# Designing a minibinder for an AsnC family regulator

How does a small protein grip a surface that mixes backbone hydrogen-bonding groups with oily, polar and charged side chains? That is the problem posed by a strand and the neighbouring helical surface of our target, an AsnC family transcriptional regulator from Hyphomicrobiales.

Target sequence: MVSDLELRILRKLQADGRMTNAALAEAVNLSAASCHRYKQKLLQDGLISSIRAHVRPEAVHLSTLVMVGVVLDQSTQESLSEFEKAICCNELKGVLDCYLVSGEYDYILKIRVRDIEAFNRLHANHLIRLPRVSQLRTFFVLKAVRDNELLPF

Starting binder: GYDVDVSKYTKNGKKIEVELMNGHYLVLSFDPDEEDDYVIIYVYLKRGDKRQIIDAIKIPKSELNNEPVEKIIEKKVKEAEAFIEKMKRAAQ

Co-folded model of the target and the binder:
């Protein structure tokens, strides 16, 4: 059970991961020592999964965002497991996320690549060769209307 | 090599091209895997010398005939025209 104090610490760190321990302690009305202890506990317990920079995709030439709907030839547990093993173990660098979903698709992939030609190559060389795939449907992202990763708590 | 009657569309080798609006073409490319019993139909949108893949469908070779090809063409034409309209609005 997350306490109100822990929630306040989490909110501050989500808003500014570069926040110093002294600034955080002042913001949540703790001593520096107590604040450090709470922060370390949140990390140890896994309530803060990681602290990372948010890189703008354009800055690293990954401006092309594509979602791919995957349909497998069979929706058995064996087919799902075989596909999942391949998508996770093949080190498909452009594939950021893979979600098992309800509806007409079995999976949705989130993909970032340099450009459309790079996507065409990833598709032809890797995606279509994944086991059990019967259809790949491309959804090119034309505009990121809302791209907020901040949790609302 | 598949004997599919696509006379109302432009055929170029193993490709079927369908002219759309604003200089775009819908292209179906047939690529049989010699070691498998299916063919892969790649569907892409082309404008000038640029193309982007929008679908890939595996069909058993025994089931490939004019009906599934025409159904794919009809469905993808409608989807591609809607996509072109969305691209135009996004550019405004």
């Amino acid at each position: 059970m997350v306490s109100d104090l822990e929630l306040r610490i989490l909110r501050k760190l989500q808003a500014d991961g570069r926040m110093t321990n002294a600034a955080l302690a002042e913001a949540v009305n703790l001593s520096a020592a107590s604040c450090h202890r709470y922060k370390q506990k949140l990390l140890q317990d896994g309530l803060i999964s990681s602290i990372r920079a948010h890189v703008r995709p354009e800055a690293v030439h990954l401006s092309t965002l594509v979602m791919v709907g995957v349909v497998l030839d069979q929706s058995t547990q064996e087919s799902l497991s075989e596909f999942e093993k391949a998508i996770c173990c093949n080190e498909l660098k452009g594939v950021l996320d893979c979600y098992l979903v309800s509806g007409e698709y079995d999976y949705i992939l989130k993909i970032r690549v340099r450009d459309i030609e790079a996507f065409n190559r990833l598709h032809a060389n890797h995606l279509i060769r994944l086991p059990r795939v019967s259809q790949l449907r491309t959804f090119f992202v034309l505009k990121a209307v809302r791209d907020n990763e901040l949790l609302p708590f | 090599g598949y004997d599919v009657d696509v006379s109302k569309y432009t055929k170029n080798g193993k490709k079927i091209e369908v002219e759309l609006m604003n200089g775009h073409y819908l292209v179906l490319s047939f690529d049989p895997d010699e070691e498998d019993d299916y063919v892969i139909i790649y569907v892409y949108l082309k404008r000038g010398d640029k193309r982007q893949i929008i679908d890939a469908i595996k069909i058993p070779k025994s089931e490939l005939n004019n009906e599934p090809v025409e159904k794919i063409i009809e469905k993808k034409v409608k989807e591609a025209e809607a996509f072109i309209e969305k691209m135009k609005r996004a550019a405004q």

All structures and outcomes here are computed predictions, not measurements. The binder has 92 residues, so every residue numbered above 100 belongs to the target.

Initially, the binder's fourth strand pairs with the target's backbone at S134, L136 and T138. Its third strand meets H123 and I128, while its first helix reaches R137, F140 and L142. Each trial alters the baseline, meaning the best design so far.

## Trial 1: D55->S + E79->R

Problem: Does the D55->S + E79->R variant gain or lose affinity relative to the baseline?

Solution: It loses much of its predicted affinity. D55 originally hydrogen-bonds to Q135 and lies against R137, which forms a salt bridge with E79. Removing both acids and adding a positive charge may repel R137, but the variant cannot be placed reliably.

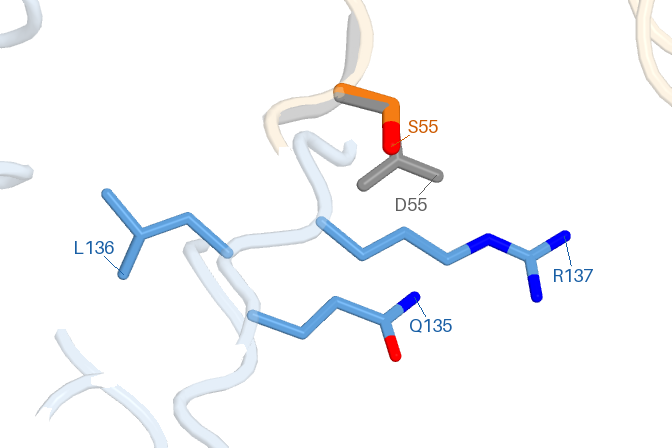
D55->S near Q135, L136 and R137, with the old side chain gray, the new one orange and target residues blue. Each close-up shows one of several predicted models, with close polar atoms joined by dashes; the discussion ignores those that don't recur across predictions.

## Trial 2: R51->K + Q52->R + A56->I + K58->I

Problem: With R51->K + Q52->R + A56->I + K58->I, would you expect a stronger or weaker binder?

Solution: Much weaker, as modelled. All four lie on the pairing strand, where Q52 touches I116 and F140, and K58 hydrogen-bonds to the backbone of I128 and V133. Isoleucine's side chain cannot make those bonds, though an uncertain binding position leaves the cause open.

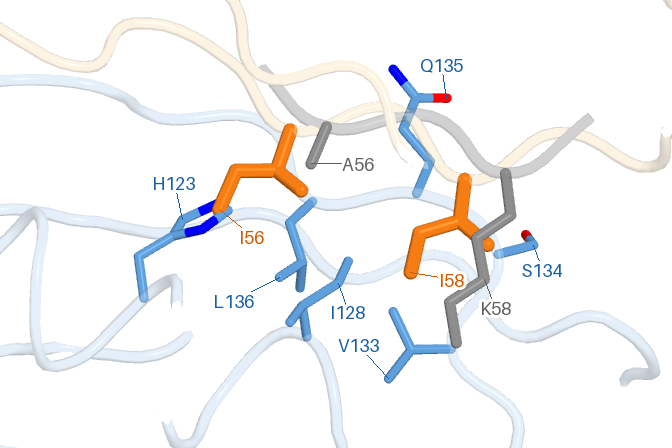
K58->I + A56->I, overlaid on the baseline's pose, near H123, I128 and V133.

## Trial 3: I53->E + I54->E + A56->T + I57->S

Problem: Does I53->E + I54->E + A56->T + I57->S compromise binding?

Solution: Yes, predicted binding suffers. Position 53 loses contact with F119 and its backbone hydrogen bonds, 54 leaves F140, and 57 now only grazes Q135. T56 gains a hydrogen bond to H123, apparently too little to offset the lost hydrophobic contact.

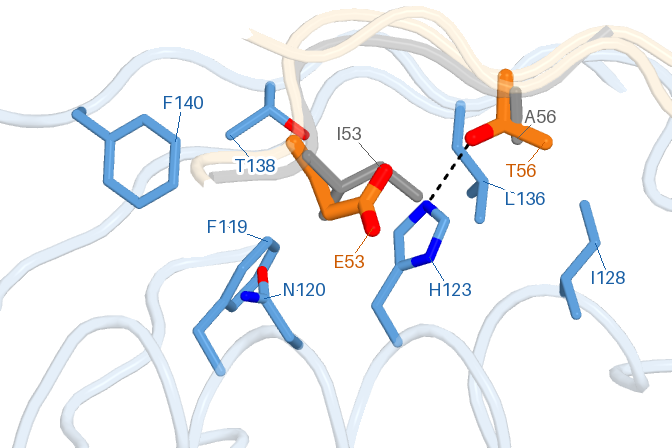
I53->E + A56->T near F119, N120, H123 and I128.

## Trial 4: I53->E + K86->E

Problem: Does I53->E + K86->E raise or lower affinity?

Solution: Predicted affinity falls. In the baseline, I53 nestles against F119, N120 and H123, whereas K86 hardly reaches L142. Burying a charge at 53 is a plausible cost, but there is no dependable model of this complex.

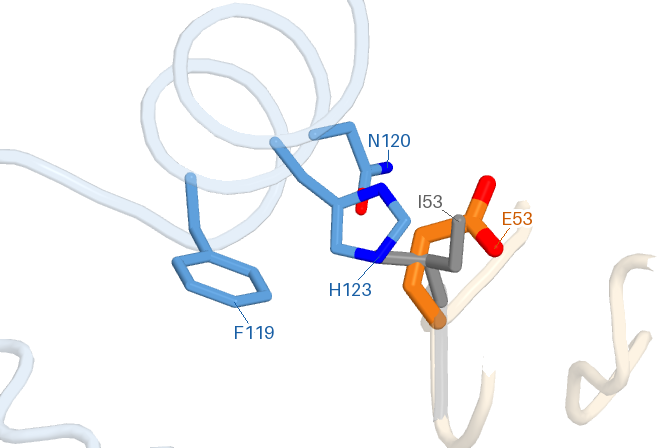
I53->E beside F119, N120 and H123.

## Trial 5: D3->Y + Q52->M + I53->V + I54->L

Problem: Would D3->Y + Q52->M + I53->V + I54->L make a stronger or weaker binder?

Solution: Much stronger in the prediction, and this becomes the baseline. Loop position 3 makes no lasting target contact, and strand positions 52 to 54 keep their partners. Methionine may suit oily I116 and F140 better than glutamine does. Still, I40 and D55 lose some interactions, and the contacts single out no decisive change.

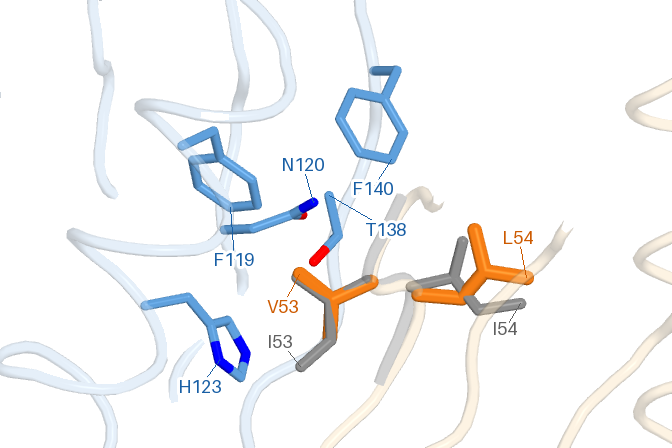
I53->V + I54->L near F119, H123, T138 and F140.

## Trial 6: I40->P + R51->F + M52->I

Problem: Is binding compromised by I40->P + R51->F + M52->I?

Solution: Yes, severely, by the prediction. F51 keeps the backbone bond to N120 and I52 still meets I116 and F140, but L54 loses F140. Proline, lacking a backbone NH, may distort the third strand, where I40 previously brushed I128.

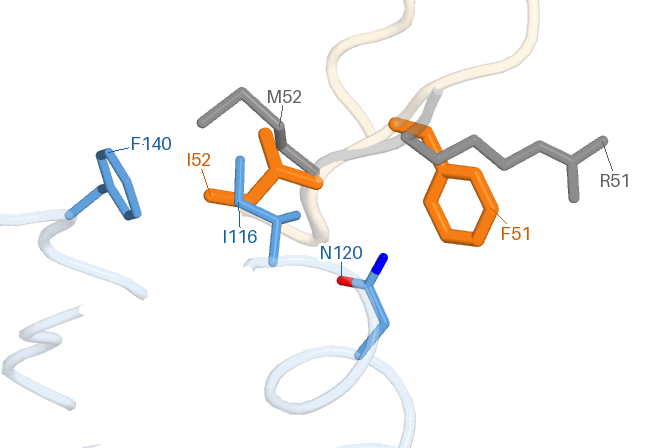
M52->I + R51->F beside I116, N120 and F140.

## Trial 7: Y42->F + K58->G + K76->M + M87->V

Problem: Is affinity gained or lost with Y42->F + K58->G + K76->M + M87->V?

Solution: The computed loss is large. F42 adds contact with I128, M76 removes a positive charge near R137, and V87 still touches L142. However, G58 keeps only its backbone pairing with S134, giving up lysine's hold on I128 and V133, and F83 leaves F140. Those losses probably dominate.

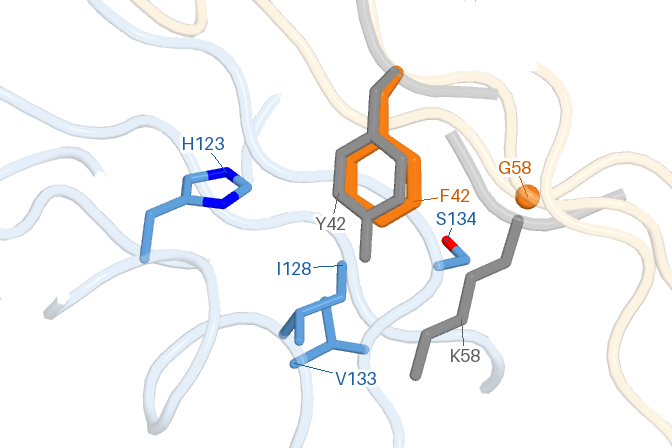
K58->G + Y42->F near H123, I128, V133 and S134.

## Trial 8: I57->H + K58->Y + M87->A

Problem: After I57->H + K58->Y + M87->A, would you call the binder stronger or weaker?

Solution: Far weaker, as predicted. H57 still meets Q135, and Y58 retains a hydrogen bond to I128 but loses the one to V133. The smaller A87 still touches L142, yet nearby F83 again leaves F140. Either loss could contribute.

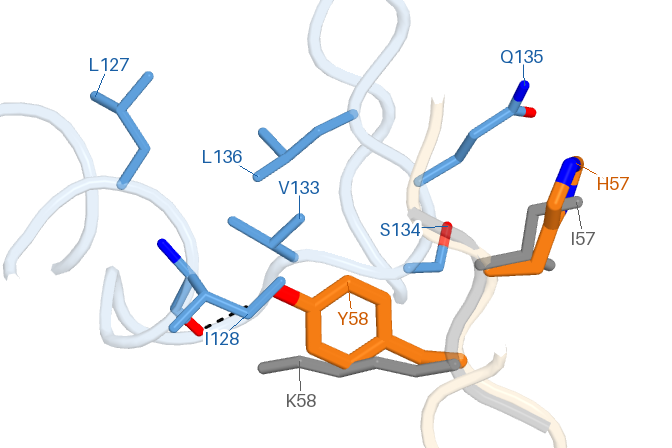
K58->Y + I57->H near I128, V133, S134 and Q135.

## Trial 9: R51->Q + I57->L + E79->K + F83->Y

Problem: Does R51->Q + I57->L + E79->K + F83->Y impair binding?

Solution: Yes, modelled binding drops sharply. Both strand changes preserve their contacts. On the helix, K79 replaces a salt bridge with a like charge beside R137, and Y83 keeps L142 but loses F140, making these the likelier causes.

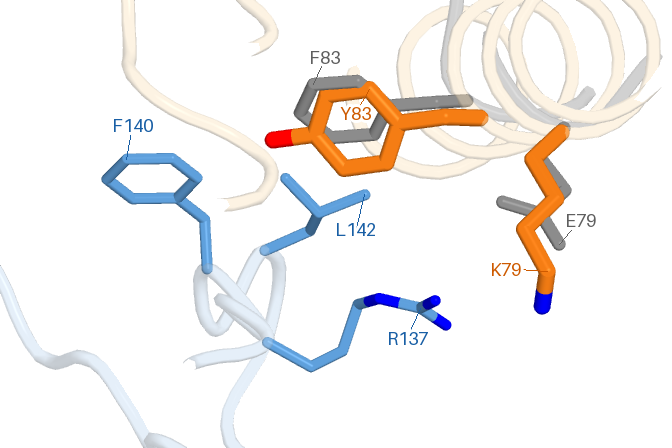
F83->Y + E79->K beside R137, F140 and L142.

## Trial 10: I40->F + D55->W + K76->D

Problem: Does the I40->F + D55->W + K76->D variant gain or lose affinity?

Solution: It is expected to lose a great deal. W55 rests against R137 without aspartate's salt bridge, and D76 scarcely reaches that arginine. F40 settles against I128 while K58 loses its bonds to I128 and V133, suggesting that the larger ring crowds the lysine.

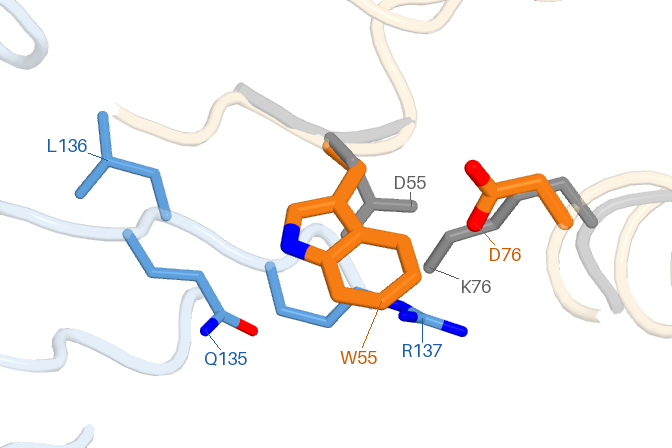
D55->W + K76->D near Q135, L136 and R137.

## Trial 11: Y42->N + L54->I

Problem: If Y42->N + L54->I were made, would binding be stronger or weaker?

Solution: Weaker, by the prediction. I54 preserves leucine's contacts with T138 and F140, whereas the short N42 nearly loses H123. The missing aromatic ring seems the simpler explanation, although leucine's shape may also matter.

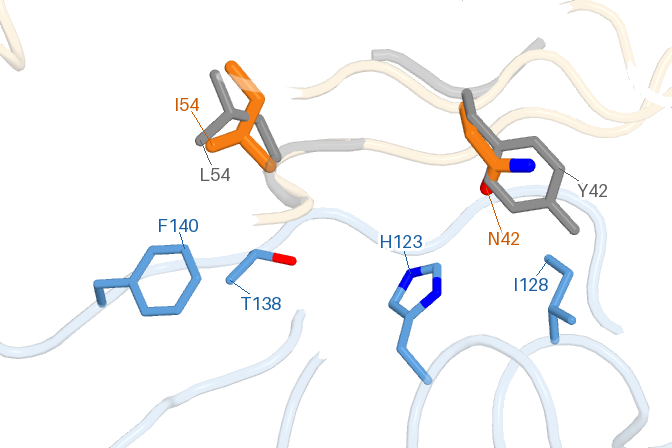
L54->I + Y42->N near H123, T138 and F140.

## Trial 12: E79->Q + F83->Y + M87->I

Problem: Would E79->Q + F83->Y + M87->I compromise binding?

Solution: Yes, predicted binding is much poorer. Neutral Q79 gives up the salt bridge to R137, and Y83 again lacks the F140 contact, while I87 keeps L142. Even without a new repulsion, the helix appears to grip less well.

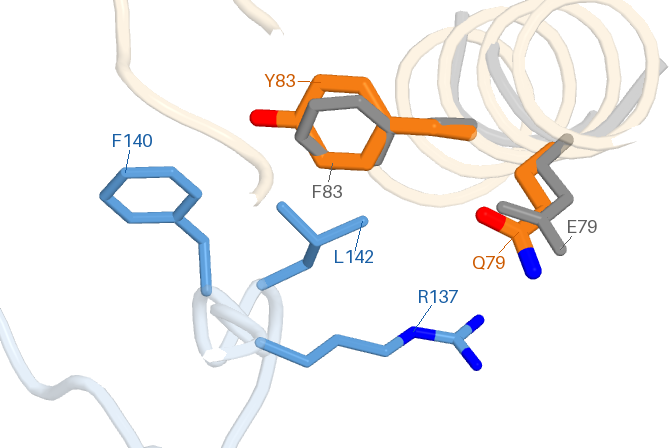
F83->Y + E79->Q beside R137, F140 and L142.

## Trial 13: Y38->E + Y42->F

Problem: Does Y38->E + Y42->F add to affinity or reduce it?

Solution: It adds predicted affinity, and both changes join the baseline. Position 38 has no persistent target contact before or after. F42 keeps H123 and adds I128, which I40 and A56 now also lean against. Dropping tyrosine's hydroxyl may tighten this hydrophobic cluster, though E38 could contribute indirectly.

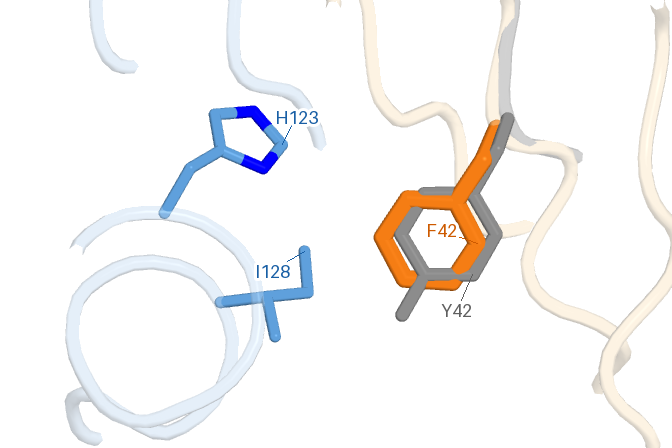
Y42->F beside H123 and I128.

## Trial 14: D31->E + K75->E + K76->E

Problem: Would you call the D31->E + K75->E + K76->E variant stronger or weaker?

Solution: Stronger, as computed, so all three changes are kept. Positions 31 and 75 make no stable target contact. E76 turns a like-charge encounter with R137 into a salt bridge, a likely source of the gain. Glutamate's extra length may provide the reach that aspartate lacks in trial 10.

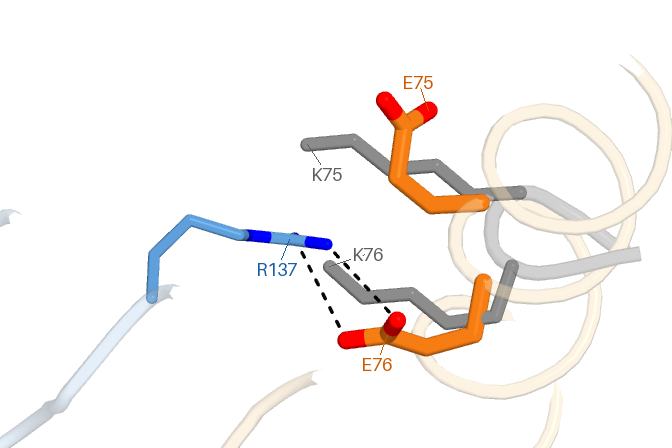
K76->E + K75->E shown with R137.

## Trial 15: A56->G + K58->R

Problem: Does A56->G + K58->R compromise binding?

Solution: No, predicted binding is about the same, and the baseline stays. Both positions preserve their backbone pairing. R58 loses the hydrogen bonds to I128 and V133 but still lies along I128 and S134, so those bonds appear dispensable here, perhaps because a long, positive side chain remains.

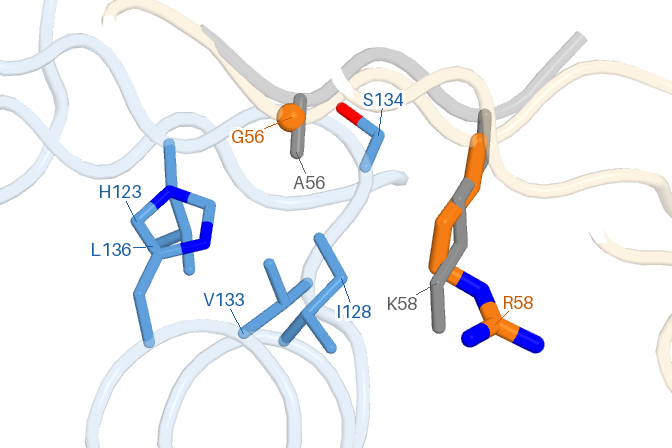
K58->R + A56->G near I128, V133, S134 and L136.

## What this target wants

The best design comes from trial 14 and is predicted to bind far better than the start. It carries D3->Y + D31->E + Y38->E + Y42->F + Q52->M + I53->V + I54->L + K75->E + K76->E.

Final binder: GYYVDVSKYTKNGKKIEVELMNGHYLVLSFEPDEEDDEVIIFVYLKRGDKRMVLDAIKIPKSELNNEPVEKIIEEEVKEAEAFIEKMKRAAQ

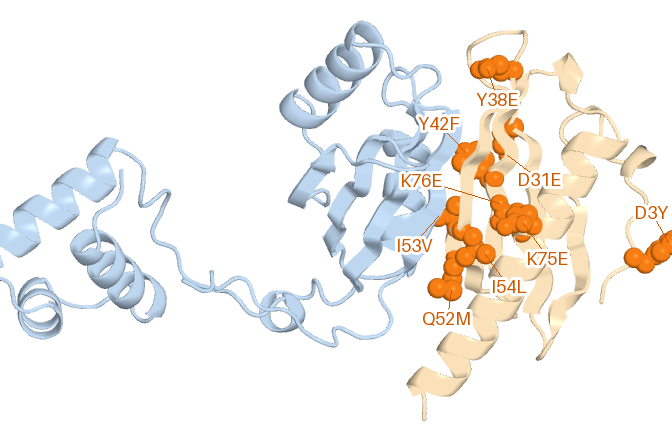
The final complex, with the target pale blue, the binder pale orange and side chains that differ from the start as orange spheres.

The predictions favor a strand that pairs with T138, L136 and S134 through binder positions 54, 56 and 58. They favor hydrophobic M52, V53 and L54 against I116, F119 and F140, a small residue at 56, and lysine or arginine at 58. Alongside, I40 and aromatic F42 cover I128, H123 and A124, while F83 and M87 cover F140 and L142.

Around R137, the predictions prefer acids: D55, E76 and probably E79, although its salt bridge is not among the final contacts. They disfavor designs with glutamate at 53, positive charge near R137, proline at 40 or tyrosine at 83. Because every trial combines changes, each single-position preference remains an inference.